The target was a pyridoxamine 5'-phosphate oxidase N-terminal domain-containing protein from unclassified Candidatus Saccharibacteria.

Target sequence: MEEIKAILSDNLIGTLATLNEDGSPWATPLHVFADDEALYWFSKDTHQHSLNIERDPRVAVTVWSQSGATRGAYVTGSATKLSAEETPAVLDIVVSAVGKIPPVFENTSAYRLPIGQINSSKSSENRWYFYT

Starting nanobody, numbered sequentially along the chain: QVQLQESGGGLVQAGGSLRLSCVASGRVDDNYAGVWFRQAPGKERKFVAAIENKSTLYAESVKGRFTISRDNAKNTVHLQMNSLKPEDTAVYYCHSVYEDTDDYYWGKGTQVTVSS

Predicted starting complex, target first:
Amino acid sequence: MEEIKAILSDNLIGTLATLNEDGSPWATPLHVFADDEALYWFSKDTHQHSLNIERDPRVAVTVWSQSGATRGAYVTGSATKLSAEETPAVLDIVVSAVGKIPPVFENTSAYRLPIGQINSSKSSENRWYFYT
Amino acid sequence: QVQLQESGGGLVQAGGSLRLSCVASGRVDDNYAGVWFRQAPGKERKFVAAIENKSTLYAESVKGRFTISRDNAKNTVHLQMNSLKPEDTAVYYCHSVYEDTDDYYWGKGTQVTVSS
Repeated sequence: MEEIKAILSDNLIGTLATLNEDGSPWATPLHVFADDEALYWFSKDTHQHSLNIERDPRVAVTVWSQSGATRGAYVTGSATKLSAEETPAVLDIVVSAVGKIPPVFENTSAYRLPIGQINSSKSSENRWYFYT
Repeated sequence: QVQLQESGGGLVQAGGSLRLSCVASGRVDDNYAGVWFRQAPGKERKFVAAIENKSTLYAESVKGRFTISRDNAKNTVHLQMNSLKPEDTAVYYCHSVYEDTDDYYWGKGTQVTVSS
């Protein structure tokens, strides 16, 4: 878990993988934020990856950094679109991390992906971490 | 550059009301999001409320008690705070964000103190 926070402190941009209606992959670069339990991002409801999640919540997120040694993380699981009532807690996370909120109000939602447990058999001894 | 100046803070007894104002000056676009955060002593900043166009968003702890509004003619965002509680004690910061840019601004803050 601390590995993901260290990566994001160096690079906020991750890649979100989602599934199109025909099952083909869709990859979207976006800002990723984290607390101790989950990854978060904000996207307009009309963006392709948002439409994909509405139909099929299975996703993968990859984050990586080259600050010092190259390191990264893969997080897989099911994404959840957060309600308006849940969104302020995520805004607190963002301001704590980067000192500003995203421009997120009209037709924009917060999304959550639990980080889950590390897969120690796949995780590199020194740089790459897999969570499911 | 945009500059934000808060006013309207002060000392009030529990159950009372205050109205905060945030005046934006400099280059100002009517379509920006107006935002309030607050910071209690020894704690991190917490979201309070936001307004963009006519859409509003409130932290659960203030919903029903606080109302955010915007006066575009005066480039001013207001926060009407009713039924104040001691846990509302904090420095309140105005924040503005412009869509499609990294431009963002914070005011210097105004102290609100709610005594029991």

All structures and outcomes here are computed predictions, and none was tested experimentally.

For design 1, D100F, the prediction was that the binder's hold on the target would loosen. The binder's Asp100, in CDR3, had made no steady contact, yet with phenylalanine there the complex could not be placed reliably. The contacts did not explain this, and the starting sequence remained the parent.

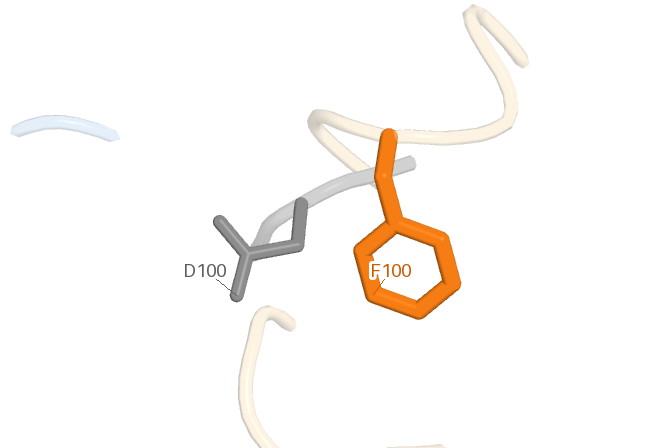
D100F is shown with the old side chain gray and the new one orange, and no target residue (blue in the close-ups) is near enough to be drawn. In every panel, a dashed line is a polar contact in that particular model; only those that persist from model to model count as bonds in the text.

For design 2, A59L, we expected stronger binding than the parent sequence's. In CDR2, both alanine and leucine only grazed the target's Pro88, but the binder's nearby Leu57 gained contact with target Thr87. The larger hydrophobic side chain may have helped indirectly, by settling this stretch against the target's helix. A59L was carried forward.

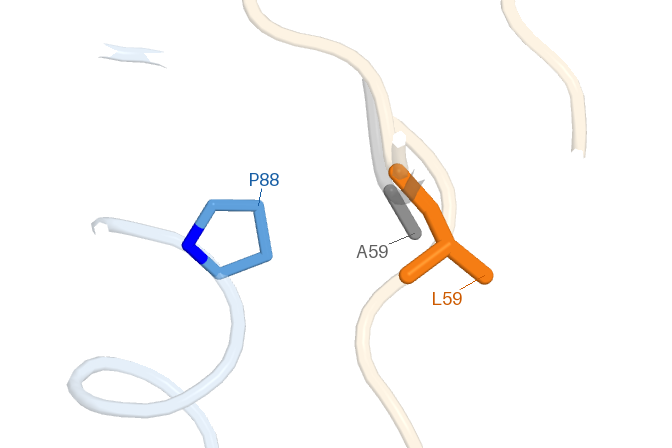
A59L is shown beside target Pro88.

Relative to the parent sequence, design 3, E52Y+H95V, greatly weakened the predicted association. The binder's Glu52 (CDR2) had rested on target Val104 and Phe105 and hydrogen-bonded to the backbone of Phe105 and Glu106. Its His95 (CDR3) had lain against target Lys100 and Ile101, bonding to the latter's backbone. The variant had no dependable pose. Valine cannot make that side-chain bond and tyrosine may have been too bulky, but the effects could not be separated. Both were dropped.

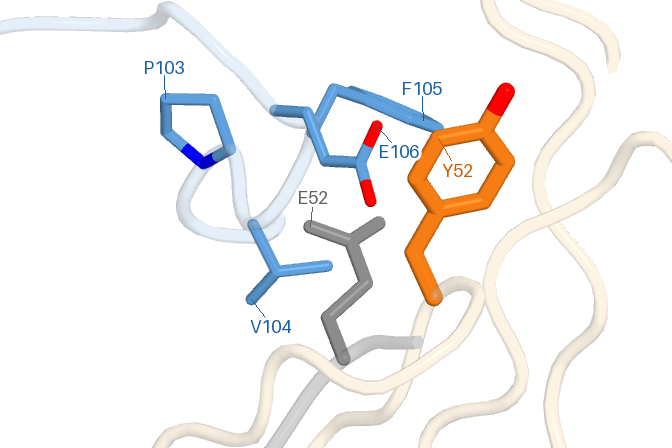
E52Y is shown with target Pro103, Val104, Phe105 and Glu106.

Predicted binding of design 4, N31K+V35L, was much worse than that of the parent sequence. In CDR1, neither Asn31 nor Lys31 engaged the target steadily. Val35 had sat against target Ile101, whereas Leu35 only brushed Ile101 and Phe105, and the binder's His95 lost its bond to the Ile101 backbone. The longer leucine perhaps displaced this loop, though the lysine may also have contributed. The parent stayed.

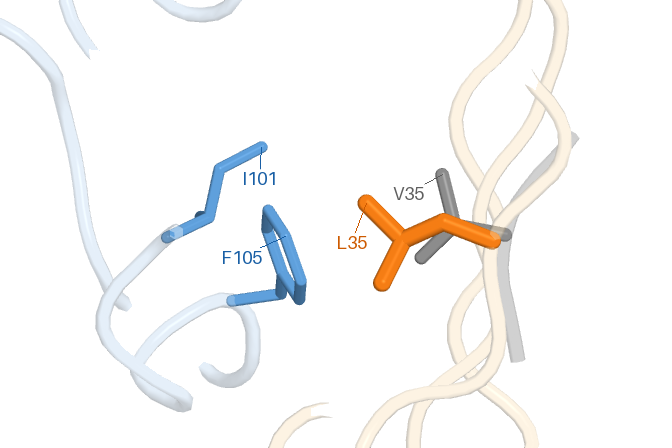
V35L is shown with target Ile101 and Phe105.

With A33I+I51V present in design 5, the binder's hold was predicted to tighten. Ala33 (CDR1) had skimmed target Pro103, while Ile33 lightly touched Ile101 and Phe105. Val51 (CDR2) made a glancing contact with Phe105 that Ile51 had lacked. The binder's Ser55 and Leu57 also settled onto Phe105, although Glu52 lost its bond to that residue's backbone and Leu57 left target Thr87 and Pro88. Better enclosure of the aromatic ring plausibly outweighed those losses. Both mutations entered the parent sequence.

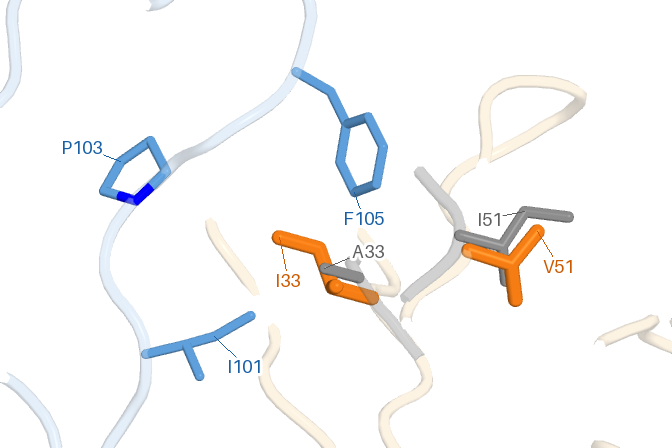
A33I+I51V is shown with target Ile101, Pro103 and Phe105.

For design 6, I33M+L57W, we expected far weaker binding than the parent's. The binder's Ile33 had bordered target Ile101 and Phe105, and its Leu57 had bridged Ala84 and Phe105. No credible pose emerged for the variant. Tryptophan may have overfilled the space between helix and loop, but flexible methionine could have shared the blame. Neither was kept.

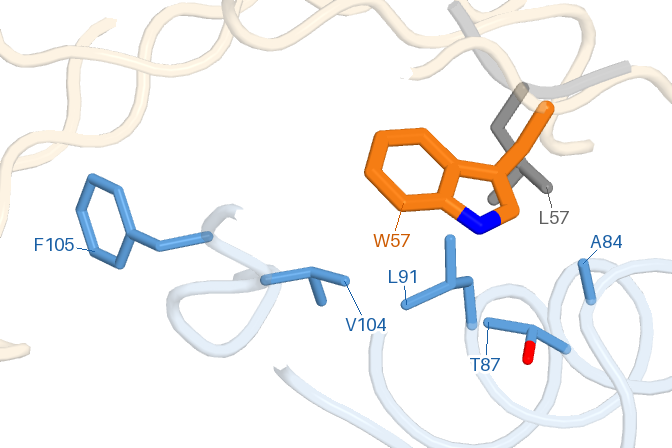
L57W is shown among target Ala84, Thr87, Leu91, Val104 and Phe105.

Relative to the parent sequence, design 7, S55Y+H95Y, weakened the modelled association. The binder's Tyr95 preserved the histidine's contacts, including the backbone bond to target Ile101. Tyr55, however, gave up serine's contact with target Phe105 and only grazed Glu106. Binder Ile33 gained contact with target Pro103, Val104 and Phe105, while binder Phe37 left Ile101 and binder Tyr104 left Gly99. The added bulk seemed to have shifted the loop unfavorably, and the pair was discarded.

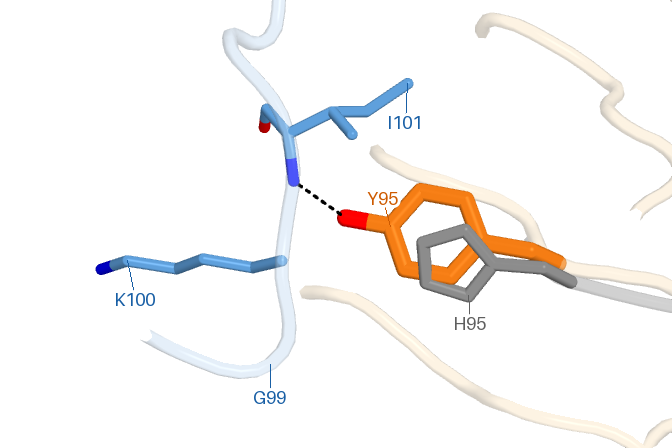
H95Y is shown with target Gly99, Lys100 and Ile101.

Predicted binding of design 8, L57D, was far worse than the parent's. Leucine had nestled against target Ala84 and Phe105, and with aspartate the model found no trustworthy arrangement. A short, charged side chain probably paid to shed its water here without replacing the hydrophobic contact. Leu57 was retained.

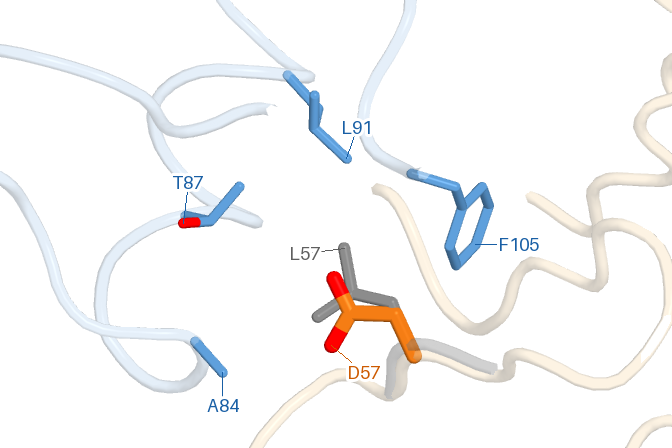
L57D, laid onto the parent's pose, is shown with target Ala84, Thr87, Leu91 and Phe105.

With E99L present in design 9, the binder's hold was expected to stay about the same. Glu99 in CDR3 had scarcely reached target Pro103, whereas leucine rested against it. The contact was chemically reasonable but perhaps too peripheral to matter, and the parent was unchanged.

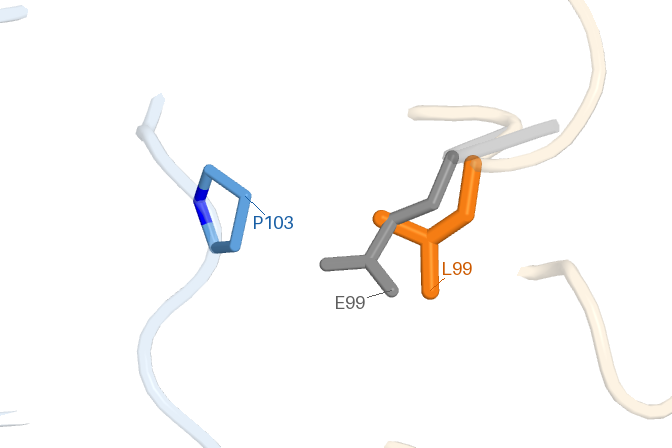
E99L is shown beside target Pro103.

For design 10, E52Q+S55E, we expected stronger binding than the parent's. The binder's Gln52 kept the contact with target Phe105 while removing a negative charge near target Glu106. Glu55 also stayed on Phe105 and added a hydrogen bond to the Glu106 backbone. Binder Phe47 and Val97 gained target Ile101 as Phe37 lost it, and binder Glu99 came near the like-charged Glu106. Relief of repulsion at position 52, the new bond, or both could have explained the gain. This became the parent sequence.

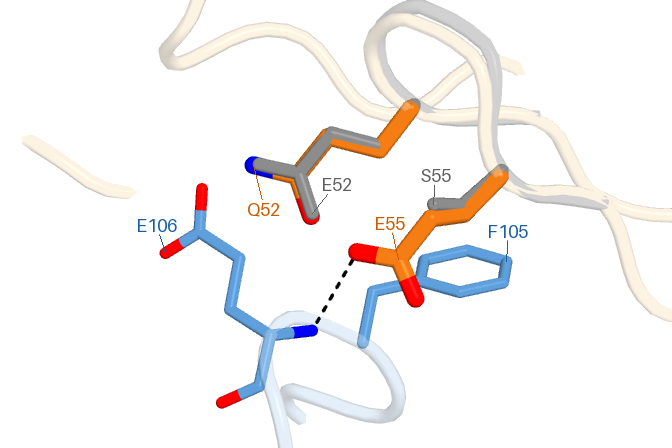
E52Q+S55E is shown with target Phe105 and Glu106.

Relative to the parent sequence, design 11, A50K+D102Y, sharply weakened the predicted association. The binder's Ala50 (CDR2) had lain against target Phe105, and its Asp102 (CDR3) had formed a salt bridge with target Lys100. The variant's pose was unreliable. It put a long, charged side chain at a hydrophobic contact and removed the lysine's charge partner, either of which might have been costly. Both were rejected.

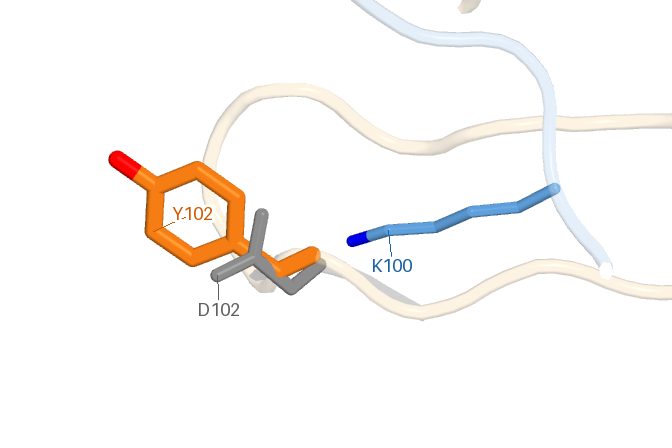
D102Y, laid onto the parent's pose, is shown with target Lys100.

Predicted binding of design 12, Y104F, was on par with the parent's. Either CDR3 ring lay against target Gly99 and Lys100, suggesting that the hydroxyl was dispensable. Target Ile101 traded binder Phe47 and Val97 for Phe37, and binder Glu99 moved away from target Glu106, with no evident net effect. Tyr104 stayed.

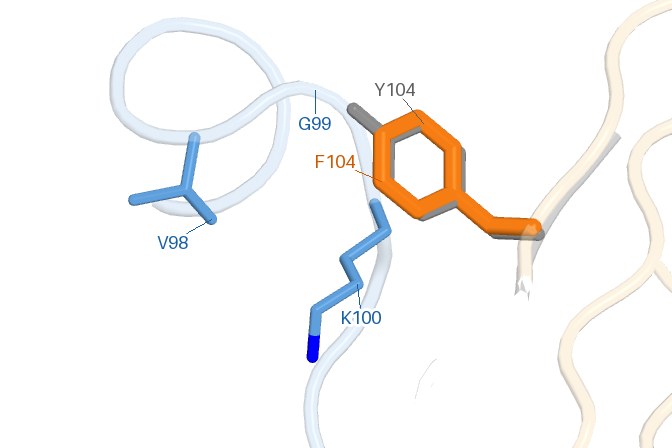
Y104F is shown with target Val98, Gly99 and Lys100.

With V35A present in design 13, the binder's hold was predicted to remain much as it was. Alanine only just reached target Ile101, which again exchanged binder Phe47 and Val97 for Phe37, while binder Glu99 met target Pro103. Neighbors apparently compensated for a smaller residue, as they may have been unable to do for the larger leucine. Val35 was kept.

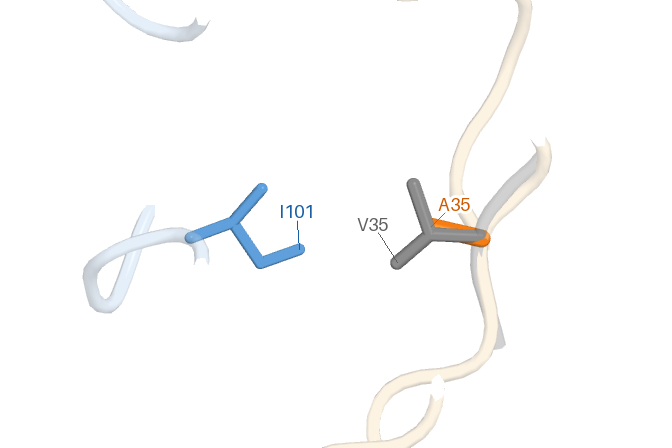
V35A is shown beside target Ile101.

For design 14, V51T, we expected binding comparable to the parent's. The binder's valine and the similarly shaped threonine both made only marginal contact with target Phe105, which probably explained why a hydroxyl mattered little. The parent was unchanged.

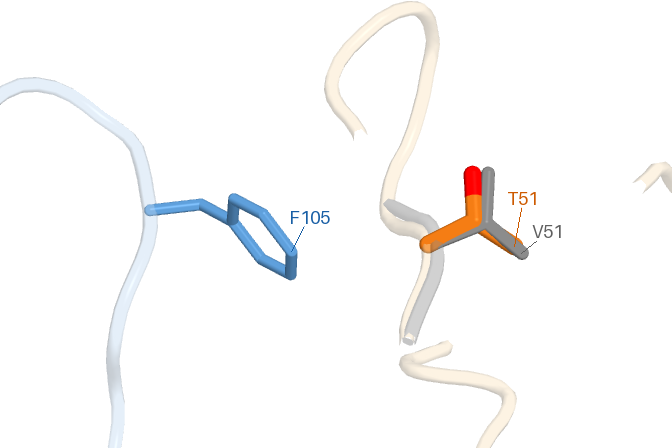
V51T is shown beside target Phe105.

Relative to the parent sequence, design 15, E55N+V97W, greatly weakened the modelled association. The binder's shorter Asn55 still touched target Phe105 but lacked the bond to the Glu106 backbone. In CDR3, Val97 had contacted target Ile101, whereas Trp97 lay on Pro103 instead. Lost reach at one position or excess bulk at the other could have been responsible. Neither was adopted.

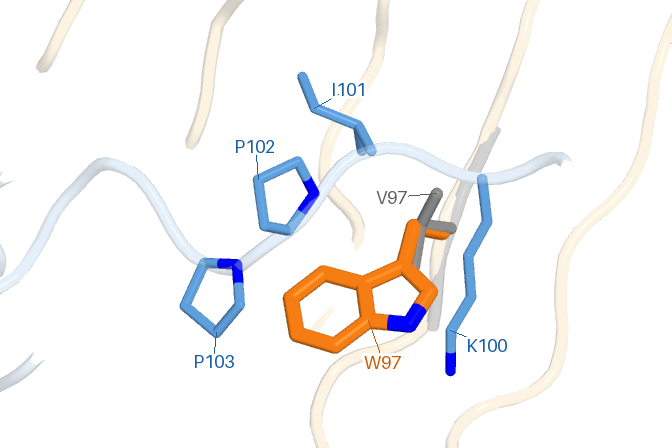
V97W is shown with target Lys100, Ile101, Pro102 and Pro103.

Predicted binding of design 16, Q52W+E99K, was much worse than the parent's. The binder's Lys99 turned a repulsion with target Glu106 into a salt bridge and contacted Pro103. Trp52 stayed on target Phe105, and binder Ile33, Phe37 and Asn53 gained contacts with Phe105, Ile101 and Glu106, respectively. However, binder Ala50 and Glu55 both left Phe105, and Glu55 lost its backbone bond. Tryptophan may have crowded its neighbors out, though neither mutation was tested alone. The parent stood.

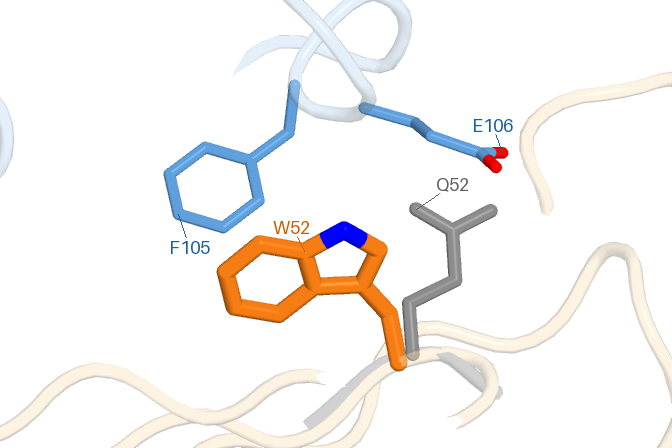
Q52W is shown with target Phe105 and Glu106.

The best overall was design 10, carrying A33I+I51V+E52Q+S55E+A59L. Its interface was modelled with confidence, and its predicted binding was far better than the starting nanobody's.

Final sequence: QVQLQESGGGLVQAGGSLRLSCVASGRVDDNYIGVWFRQAPGKERKFVAAVQNKETLYLESVKGRFTISRDNAKNTVHLQMNSLKPEDTAVYYCHSVYEDTDDYYWGKGTQVTVSS

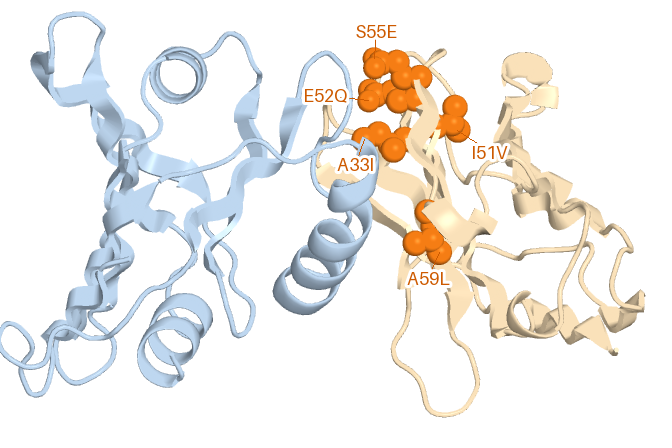
The final complex is shown with the target pale blue, the binder pale orange and the side chains that differ from the start as orange spheres.

The predictions favored a binder that surrounded the target's Ile101 and Phe105 with modestly sized side chains. Around Phe105, these were a small Ala50, a hydrophobic Leu57, a neutral Gln52 and a Glu55 long enough to reach the target's Glu106 backbone, with Ile33 and Val51 at the margin. Around Ile101, they were the binder's Val35 (or alanine), Val97 and His95, which also bonded to the backbone. Target Lys100 was met by an acidic Asp102 and an aromatic ring at binder position 104.

Framework aromatics covered the target's helical face in the favored model: Phe47 on Pro88 and Leu91, with a backbone bond to Asp92, and Phe37 and Trp106 on Val95, the tryptophan also bonding to the Gly99 backbone. These went unvaried, so their importance was inferred from contacts alone. Leucine was preferred to alanine at nearby binder position 59.

The predictions argued most directly against aspartate at binder position 57 and phenylalanine at 100. With less certainty, because the mutations came in pairs, they disfavored large aromatics at 52, 55, 57 and 97, leucine at 35, lysine at 50, and loss of the hydrogen bonds at 55 and 95 or the salt bridge at 102. An added contact, even a salt bridge, did not by itself ensure better predicted binding.